The nanobody's footprint on the target was a shallow, mostly nonpolar surface where one face of a helix lay beside an exposed strand, with two further strands along one side. The target is a Mov34/MPN/PAD-1 family protein from Gammaproteobacteria, possibly one domain of a longer chain. Nobody measured binding here: the structures and the effects described all came from a structure prediction model.

Target sequence: IGKHILLTMNRIWISEELVDTIITEIVSYAPLETGGAFFGYQAENNDIVITHLISSGPKAKHKKFSFEPDQEYQLSQMEIIYYENEGRLSYLGDWHSHPVSSP
Starting nanobody: QVQLQESGGGLVQAGDSLRLSCAASGRTFSIFAVGWFRQAPGKEREFVAGIEWIGGSTHYADFVKGRFTISRDNVKNTVYLQMNSLKPEDTAVYYCAAQVFRSSSYSESEFDYWGQGTQVTVSS

Folding the sequences together gives this model.
Amino acid sequence: IGKHILLTMNRIWISEELVDTIITEIVSYAPLETGGAFFGYQAENNDIVITHLISSGPKAKHKKFSFEPDQEYQLSQMEIIYYENEGRLSYLGDWHSHPVSSP
Amino acid sequence: QVQLQESGGGLVQAGDSLRLSCAASGRTFSIFAVGWFRQAPGKEREFVAGIEWIGGSTHYADFVKGRFTISRDNVKNTVYLQMNSLKPEDTAVYYCAAQVFRSSSYSESEFDYWGQGTQVTVSS
């Protein structure tokens, strides 16, 4: 049998403080959607380490069934974090909430 | 913002291999994923393969799975498409494209920046 069980799982590391920030934002915007971007790095063992959250931004559009981030704001924040950390951090993805089920 | 340059295309014979490169420059810290698309004359551009910039998760169109391999070198900001067992129907212009900000799909409309394309011609 030519099977391989490759348990190469990317564990994701995020501090309790950052999780609390996300939860607080979800609660404060409910029933409207909100979101943000993850920034950080991949460790040598392939784990993902989230070191920064980038907020939705001042021009974000928060609606009951949609969310549009302020992309210019988010890009400017990514650039600042990138250079402050000597290019060792990058965009990891984003999150957004669905506090009310879509039709 | 993000600039992409493909290279490595050319004329090869059926059964040959070819490796395409896609070099990214500019605000590469914002890249979420890179994909390869191709367009044969008279046909619509179609997805070939994609890779997430971090984590390295790969996705392949059904028609090329098993013959092509996508990979990345984030130190060089370069994505590769290794194409093996080439067939005449693989003849097309190959484009790389970058997604800045996560998308739920590899559809063409979800890619923000595009390269100029590189011609791959496979003769029988």

Numbering runs sequentially along each chain as shown, so it is not a standard antibody scheme. On the target, the helix contributed Q71, Q74, L75, M78, E79 and Y82, and the strand ran from S90 to D94. On the binder, CDR1 lay across the helix and strand, CDR2 sat near L92, and CDR3 placed F101 against the helix. This was the first working design.

The first variant carried F101->P in CDR3. F101 had packed its aromatic ring on the target's Q71, Q74, L75, M78 and Y91. Relative to the working design, the variant was predicted to bind worse, so F101 stayed. The model did not settle on a placement for P101. A likely reason is that proline's small, rigid side chain could not replace the broad nonpolar surface of phenylalanine.

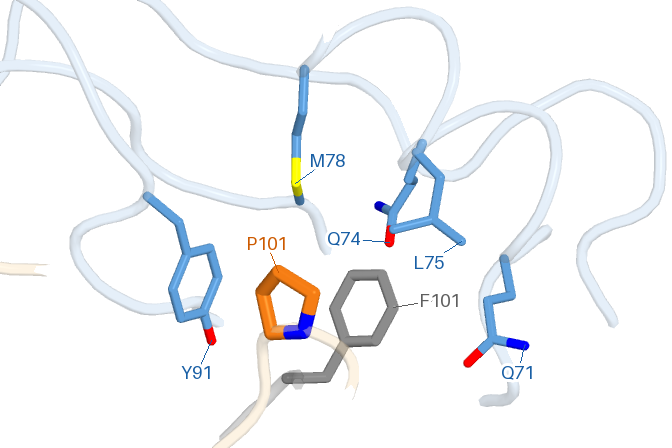
F101->P, with the old side chain in gray, the new one in orange and target residues Q71, Q74, L75, M78 and Y91 in blue. These views use one predicted model apiece and draw its polar contacts as dashes; a bond that most other predictions lack is treated as absent in the text.

Next came G55->A in CDR2, where G55 only grazed the target's Q42 and I48. Here is what the substitution did to this binder: it raised the predicted affinity, and A55 was carried forward. The contacts don't explain the gain, since A55 touched Q42 just as lightly and no longer reached I48. Alanine is less flexible than glycine, so a steadier loop is one possibility.

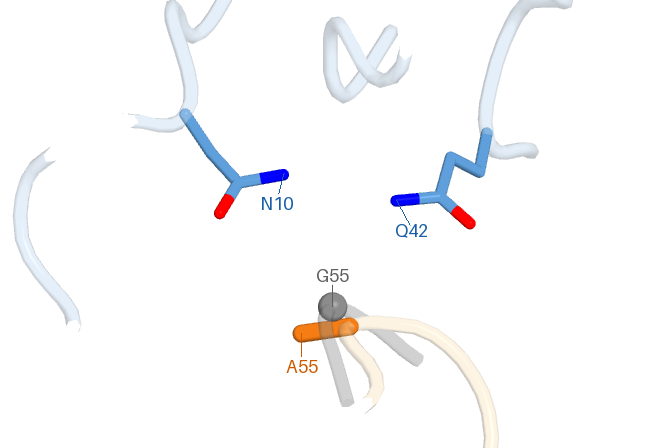
G55->A in CDR2, shown with target residues N10 and Q42.

S30->R followed, in CDR1. S30 was a small residue making light contact with the target's L75, M78 and Y91. Against the working design, this variant was expected to lose on binding, and by a large margin, so S30 was kept. R30 had no reliable predicted position. Arginine is long and charged, and it probably suited poorly a spot that had held a small side chain beside nonpolar ones.

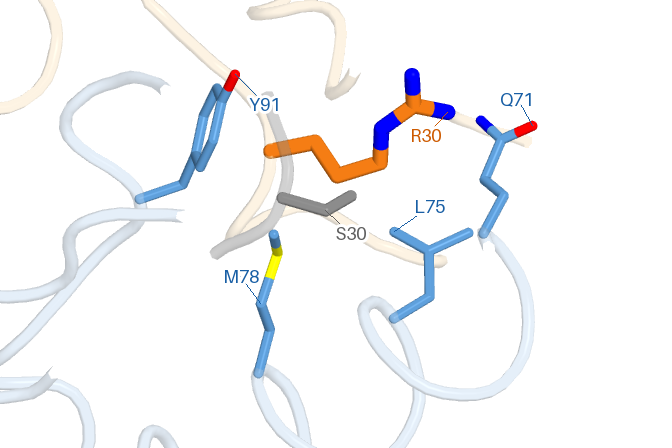
S30->R in CDR1, shown with target residues Q71, L75, M78 and Y91.

F29->W changed another CDR1 residue. F29 lay against the target's M78, E79 and Y82, and its backbone hydrogen-bonded with the backbone of Y91. Engineered into the working design, the substitution roughly preserved predicted binding, and F29 was retained. W29 kept all of those contacts, although the salt bridge between the binder's R27 and the target's E79 disappeared. The larger aromatic ring seemed to be tolerated without adding anything.

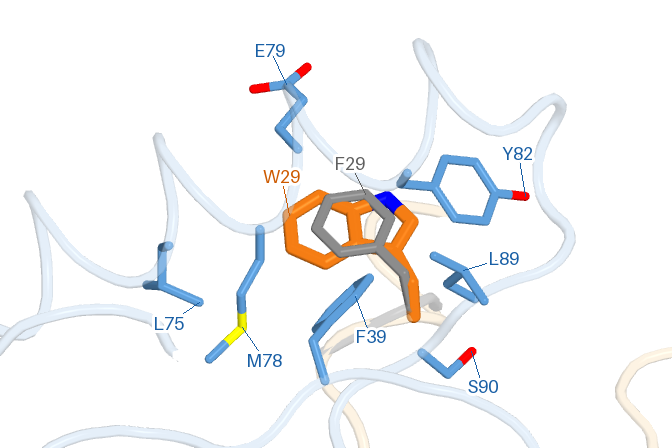
F29->W in CDR1, shown with target residues F39, L75, M78, E79, Y82, L89 and S90.

A55->L returned to CDR2, where A55 made only slight contact with the target's Q42. The effect on predicted binding, judged against the working design, was neutral, and A55 remained. L55 did pack against I48, a reasonable nonpolar pairing, but that extra contact brought no predicted benefit, and the model gives no clear reason why.

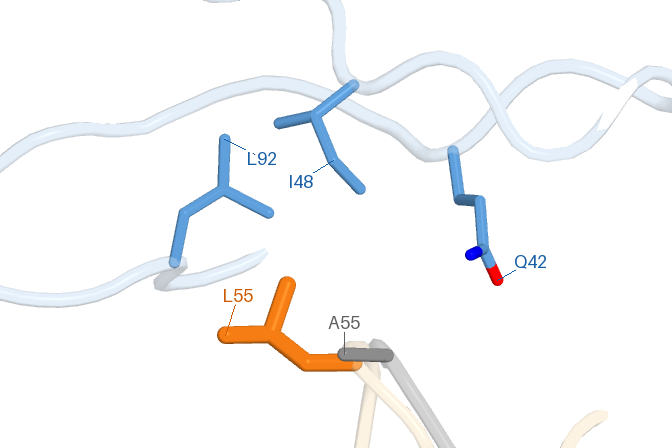
A55->L in CDR2, shown with target residues Q42, I48 and L92.

One position earlier in CDR2, I54->E replaced a nonpolar side chain that packed on the target's Q42, S90 and L92. I54->E versus the working design: much weaker, by prediction. I54 was kept. The model found no dependable pose for E54, probably because a charged side chain is a poor partner for L92.

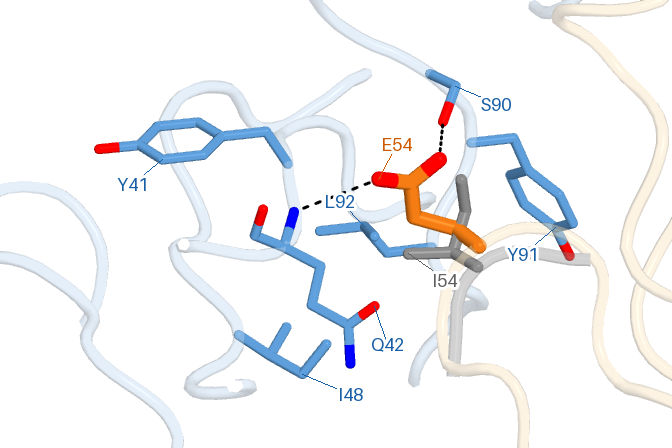
I54->E in CDR2, shown with target residues Y41, Q42, I48, S90, Y91 and L92.

I54->F tested the same position with an aromatic residue, again in place of the isoleucine that rested on Q42, S90 and L92. Relative to the working design, this variant was predicted to bind far worse, and I54 stayed in place. F54 also lacked a trustworthy pose. Since phenylalanine is nonpolar too, polarity cannot be the whole story; its larger, flat ring may simply have fitted badly.

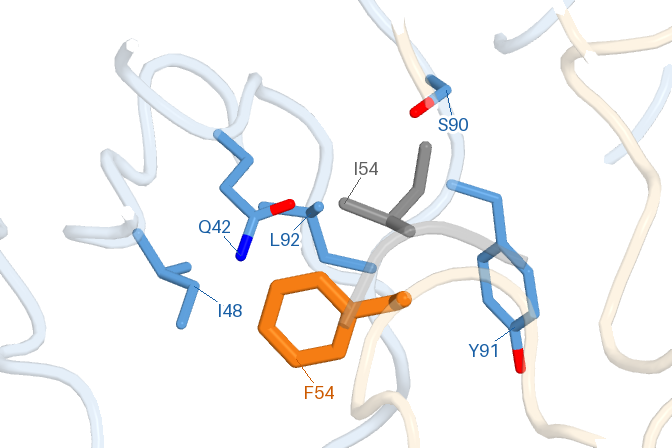
I54->F in CDR2, shown with target residues Q42, I48, S90, Y91 and L92.

S30->A trimmed the CDR1 serine that brushed the target's L75, M78 and Y91. Here is what it did to this binder: it left predicted affinity about where it was. The working design kept S30. A30 made the same light contacts, which suggests that the serine hydroxyl contributed little.

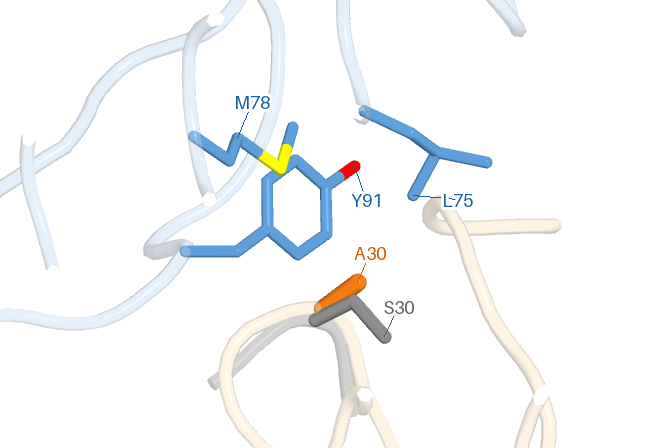
S30->A in CDR1, shown with target residues L75, M78 and Y91.

S30->L put a larger nonpolar side chain at that position, beside the same L75, M78 and Y91. Against the working design, the variant was computed to lose badly on binding, and S30 was retained. L30 could not be placed with confidence. Arginine and leucine differ in charge but are both much bulkier than serine or alanine, so size looks like the common problem.

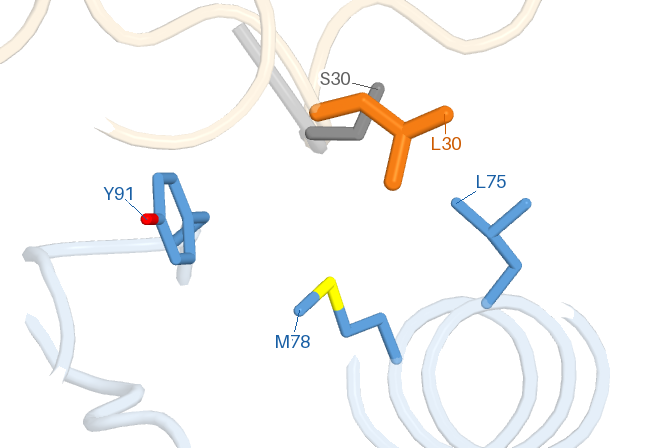
S30->L in CDR1, shown with target residues L75, M78 and Y91.

F29->Y added a hydroxyl to the CDR1 ring that packed on the target's M78, E79 and Y82 while its backbone paired with that of Y91. Engineered into the working design, the substitution tightened predicted binding, and Y29 was carried forward. The ring contacts and the Y91 pairing persisted, and the residue's backbone gained a hydrogen bond to S90. That new bond did not involve the hydroxyl, so any link between the two is unclear.

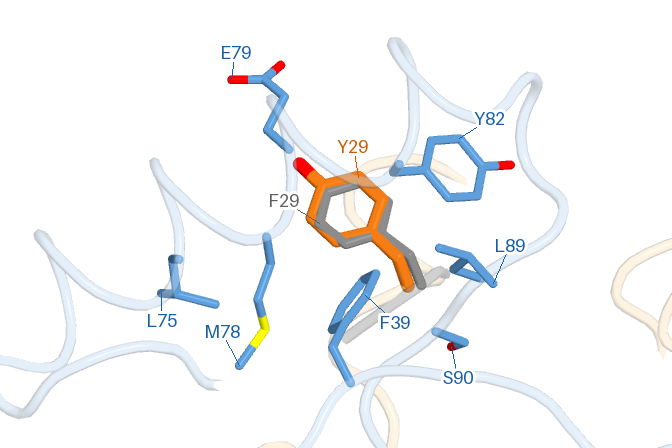
F29->Y in CDR1, shown with target residues F39, L75, M78, E79, Y82, L89 and S90.

R102->E reversed the charge of a CDR3 residue whose only listed contact was a backbone hydrogen bond to the target's Y91. The effect on predicted binding, judged against the working design, was an improvement, and E102 was adopted. The bond to Y91 remained, while the new side chain packed on G93 and hydrogen-bonded to the backbone of D94. Those added contacts probably outweighed the cost of placing a negative charge near acidic D94.

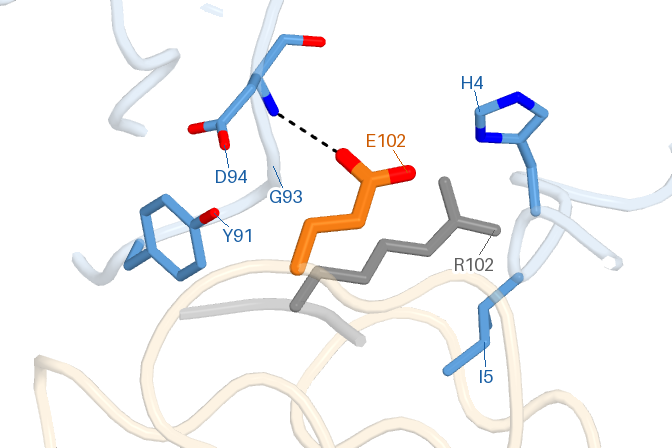
R102->E in CDR3, shown with target residues H4, I5, Y91, G93 and D94.

E102->N then swapped the glutamate for a shorter, uncharged side chain. E102 had been touching G93 and the backbone of D94, besides its own backbone bond to Y91. E102->N versus the working design: weaker, by prediction. E102 was kept. Only the backbone bond to Y91 survived. Asparagine is polar as well, so its shorter reach is a plausible reason for the lost side-chain contacts, even though it relieved the charge clash with D94.

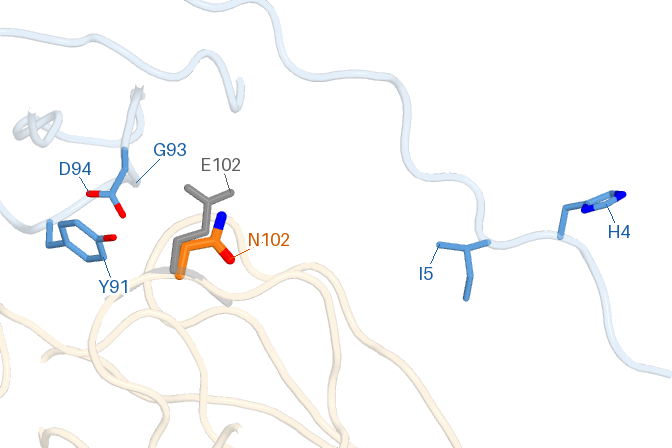
E102->N in CDR3, shown with target residues H4, I5, Y91, G93 and D94.

F101->I went back to the CDR3 aromatic that spanned the target's Q71, Q74, L75, M78 and Y91. Relative to the working design, it was predicted to bind far worse, so F101 remained. I101 packed only on Q71, and a hydrogen bond from the binder's framework residue R72 to the target's Q42 was lost as well. Isoleucine is nonpolar but smaller than phenylalanine, and it apparently could not cover the same area.

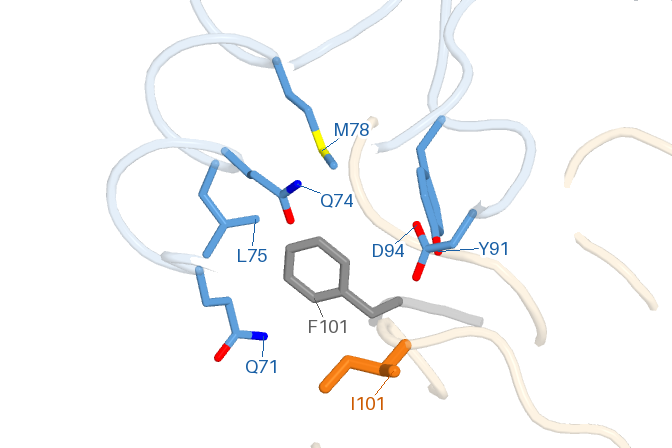
F101->I in CDR3, shown with target residues Q71, Q74, L75, M78, Y91 and D94.

Y29->F removed the CDR1 hydroxyl again, from a residue that packed on M78, E79 and Y82 and made backbone hydrogen bonds to S90 and Y91. Here is what it did to this binder: predicted affinity stayed about the same. The working design kept Y29. F29 now held every one of those contacts, including the bond to S90, so the hydroxyl seemed to matter little in this context.

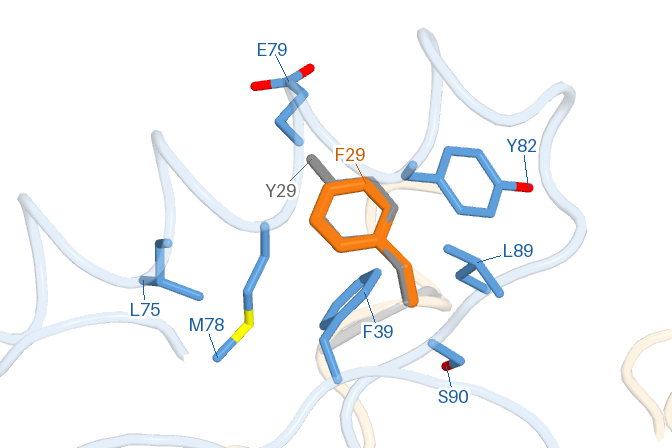
Y29->F in CDR1, shown with target residues F39, L75, M78, E79, Y82, L89 and S90.

The next variant combined S30->A, F32->Y and E52->R. S30 brushed L75, M78 and Y91; F32, also in CDR1, packed on Y91, L92 and G93; E52, in CDR2, had no steady target contact. Against the working design, the trio was predicted to win on binding, and all three were carried forward. A30 and Y32 kept the earlier contacts, while the R52 side chain hydrogen-bonded to the backbone of L92. The backbone of A55 gained a bond to the target's Q42, as the binder's R72 lost its own. The R52 contact may have helped, but the substitutions were not separated, so the credit stays shared.

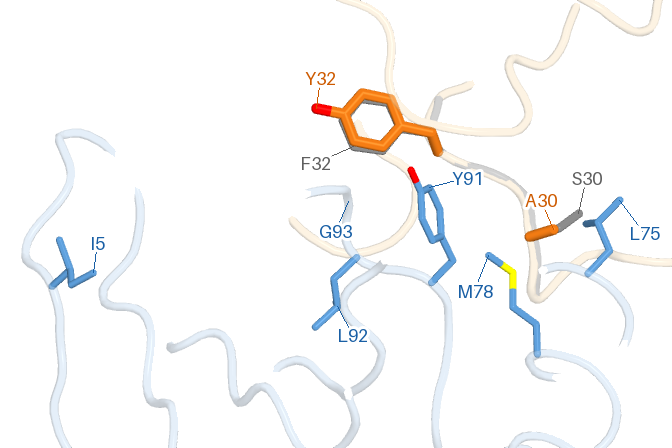
S30->A and F32->Y from the triple variant, shown with target residues I5, L75, M78, Y91, L92 and G93.

Another triple variant joined Y29->L, I31->L and I54->V. Y29 packed on M78, E79 and Y82 with backbone bonds to S90 and Y91, I31 lightly touched Y91, and I54 packed on S90 and L92. Engineered into the working design, the set greatly loosened predicted binding, and none was kept. No altered residue had a confident position. Loss of the aromatic ring at 29 is one plausible cause, but the three changes cannot be told apart.

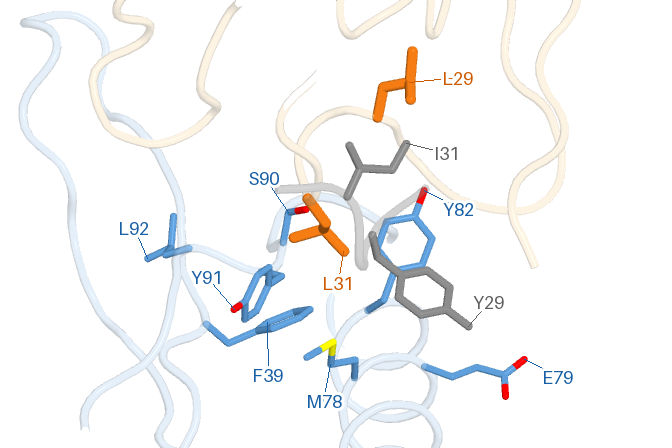
Y29->L and I31->L, with the variant laid onto the earlier design's pose, shown with target residues F39, M78, E79, Y82, S90, Y91 and L92.

That left the working design with F29->Y, S30->A, F32->Y, E52->R, G55->A and R102->E as the best of the run, predicted to bind far better than the starting nanobody.

Final nanobody: QVQLQESGGGLVQAGDSLRLSCAASGRTYAIYAVGWFRQAPGKEREFVAGIRWIAGSTHYADFVKGRFTISRDNVKNTVYLQMNSLKPEDTAVYYCAAQVFESSSYSESEFDYWGQGTQVTVSS

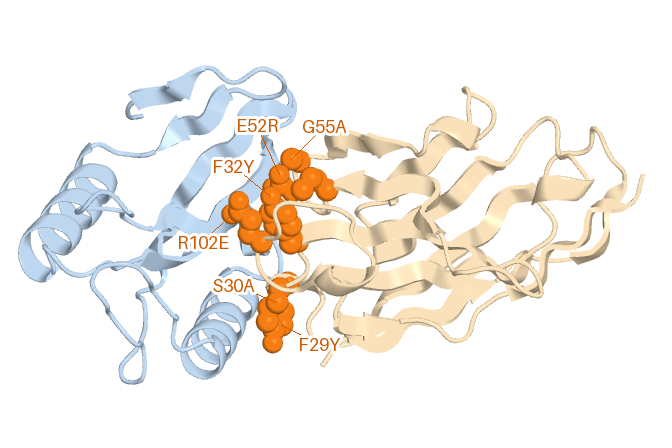
The whole final complex, with the target in pale blue, the binder in pale orange and the side chains that differ from the start as orange spheres.

For this target, the predictions favor a binder that lays aromatic side chains over the helix and the neighboring strand. Position 101 wants phenylalanine, because neither proline nor isoleucine held up. Position 29 accepts phenylalanine, tyrosine or tryptophan; leucine appeared there only in a failed combination. Position 32 worked with either phenylalanine or tyrosine, though the tyrosine was never tested alone. Position 30 should stay small, as serine or alanine, without the bulk of arginine or leucine. At 54, isoleucine is the safe choice: glutamate and phenylalanine both failed, and valine was tried only alongside other changes. Alanine at 55 was favored over glycine, with leucine no better. At 102, glutamate's reach to G93 and the backbone of D94 was favored over arginine or asparagine, despite the nearby acid. Arginine at 52 is promising for its bond to the backbone of L92, but its own share of the gain is unknown. R27 paired with E79 at the start and with E72 in the final model, so an acidic partner on the helix seems available, though that residue was never varied.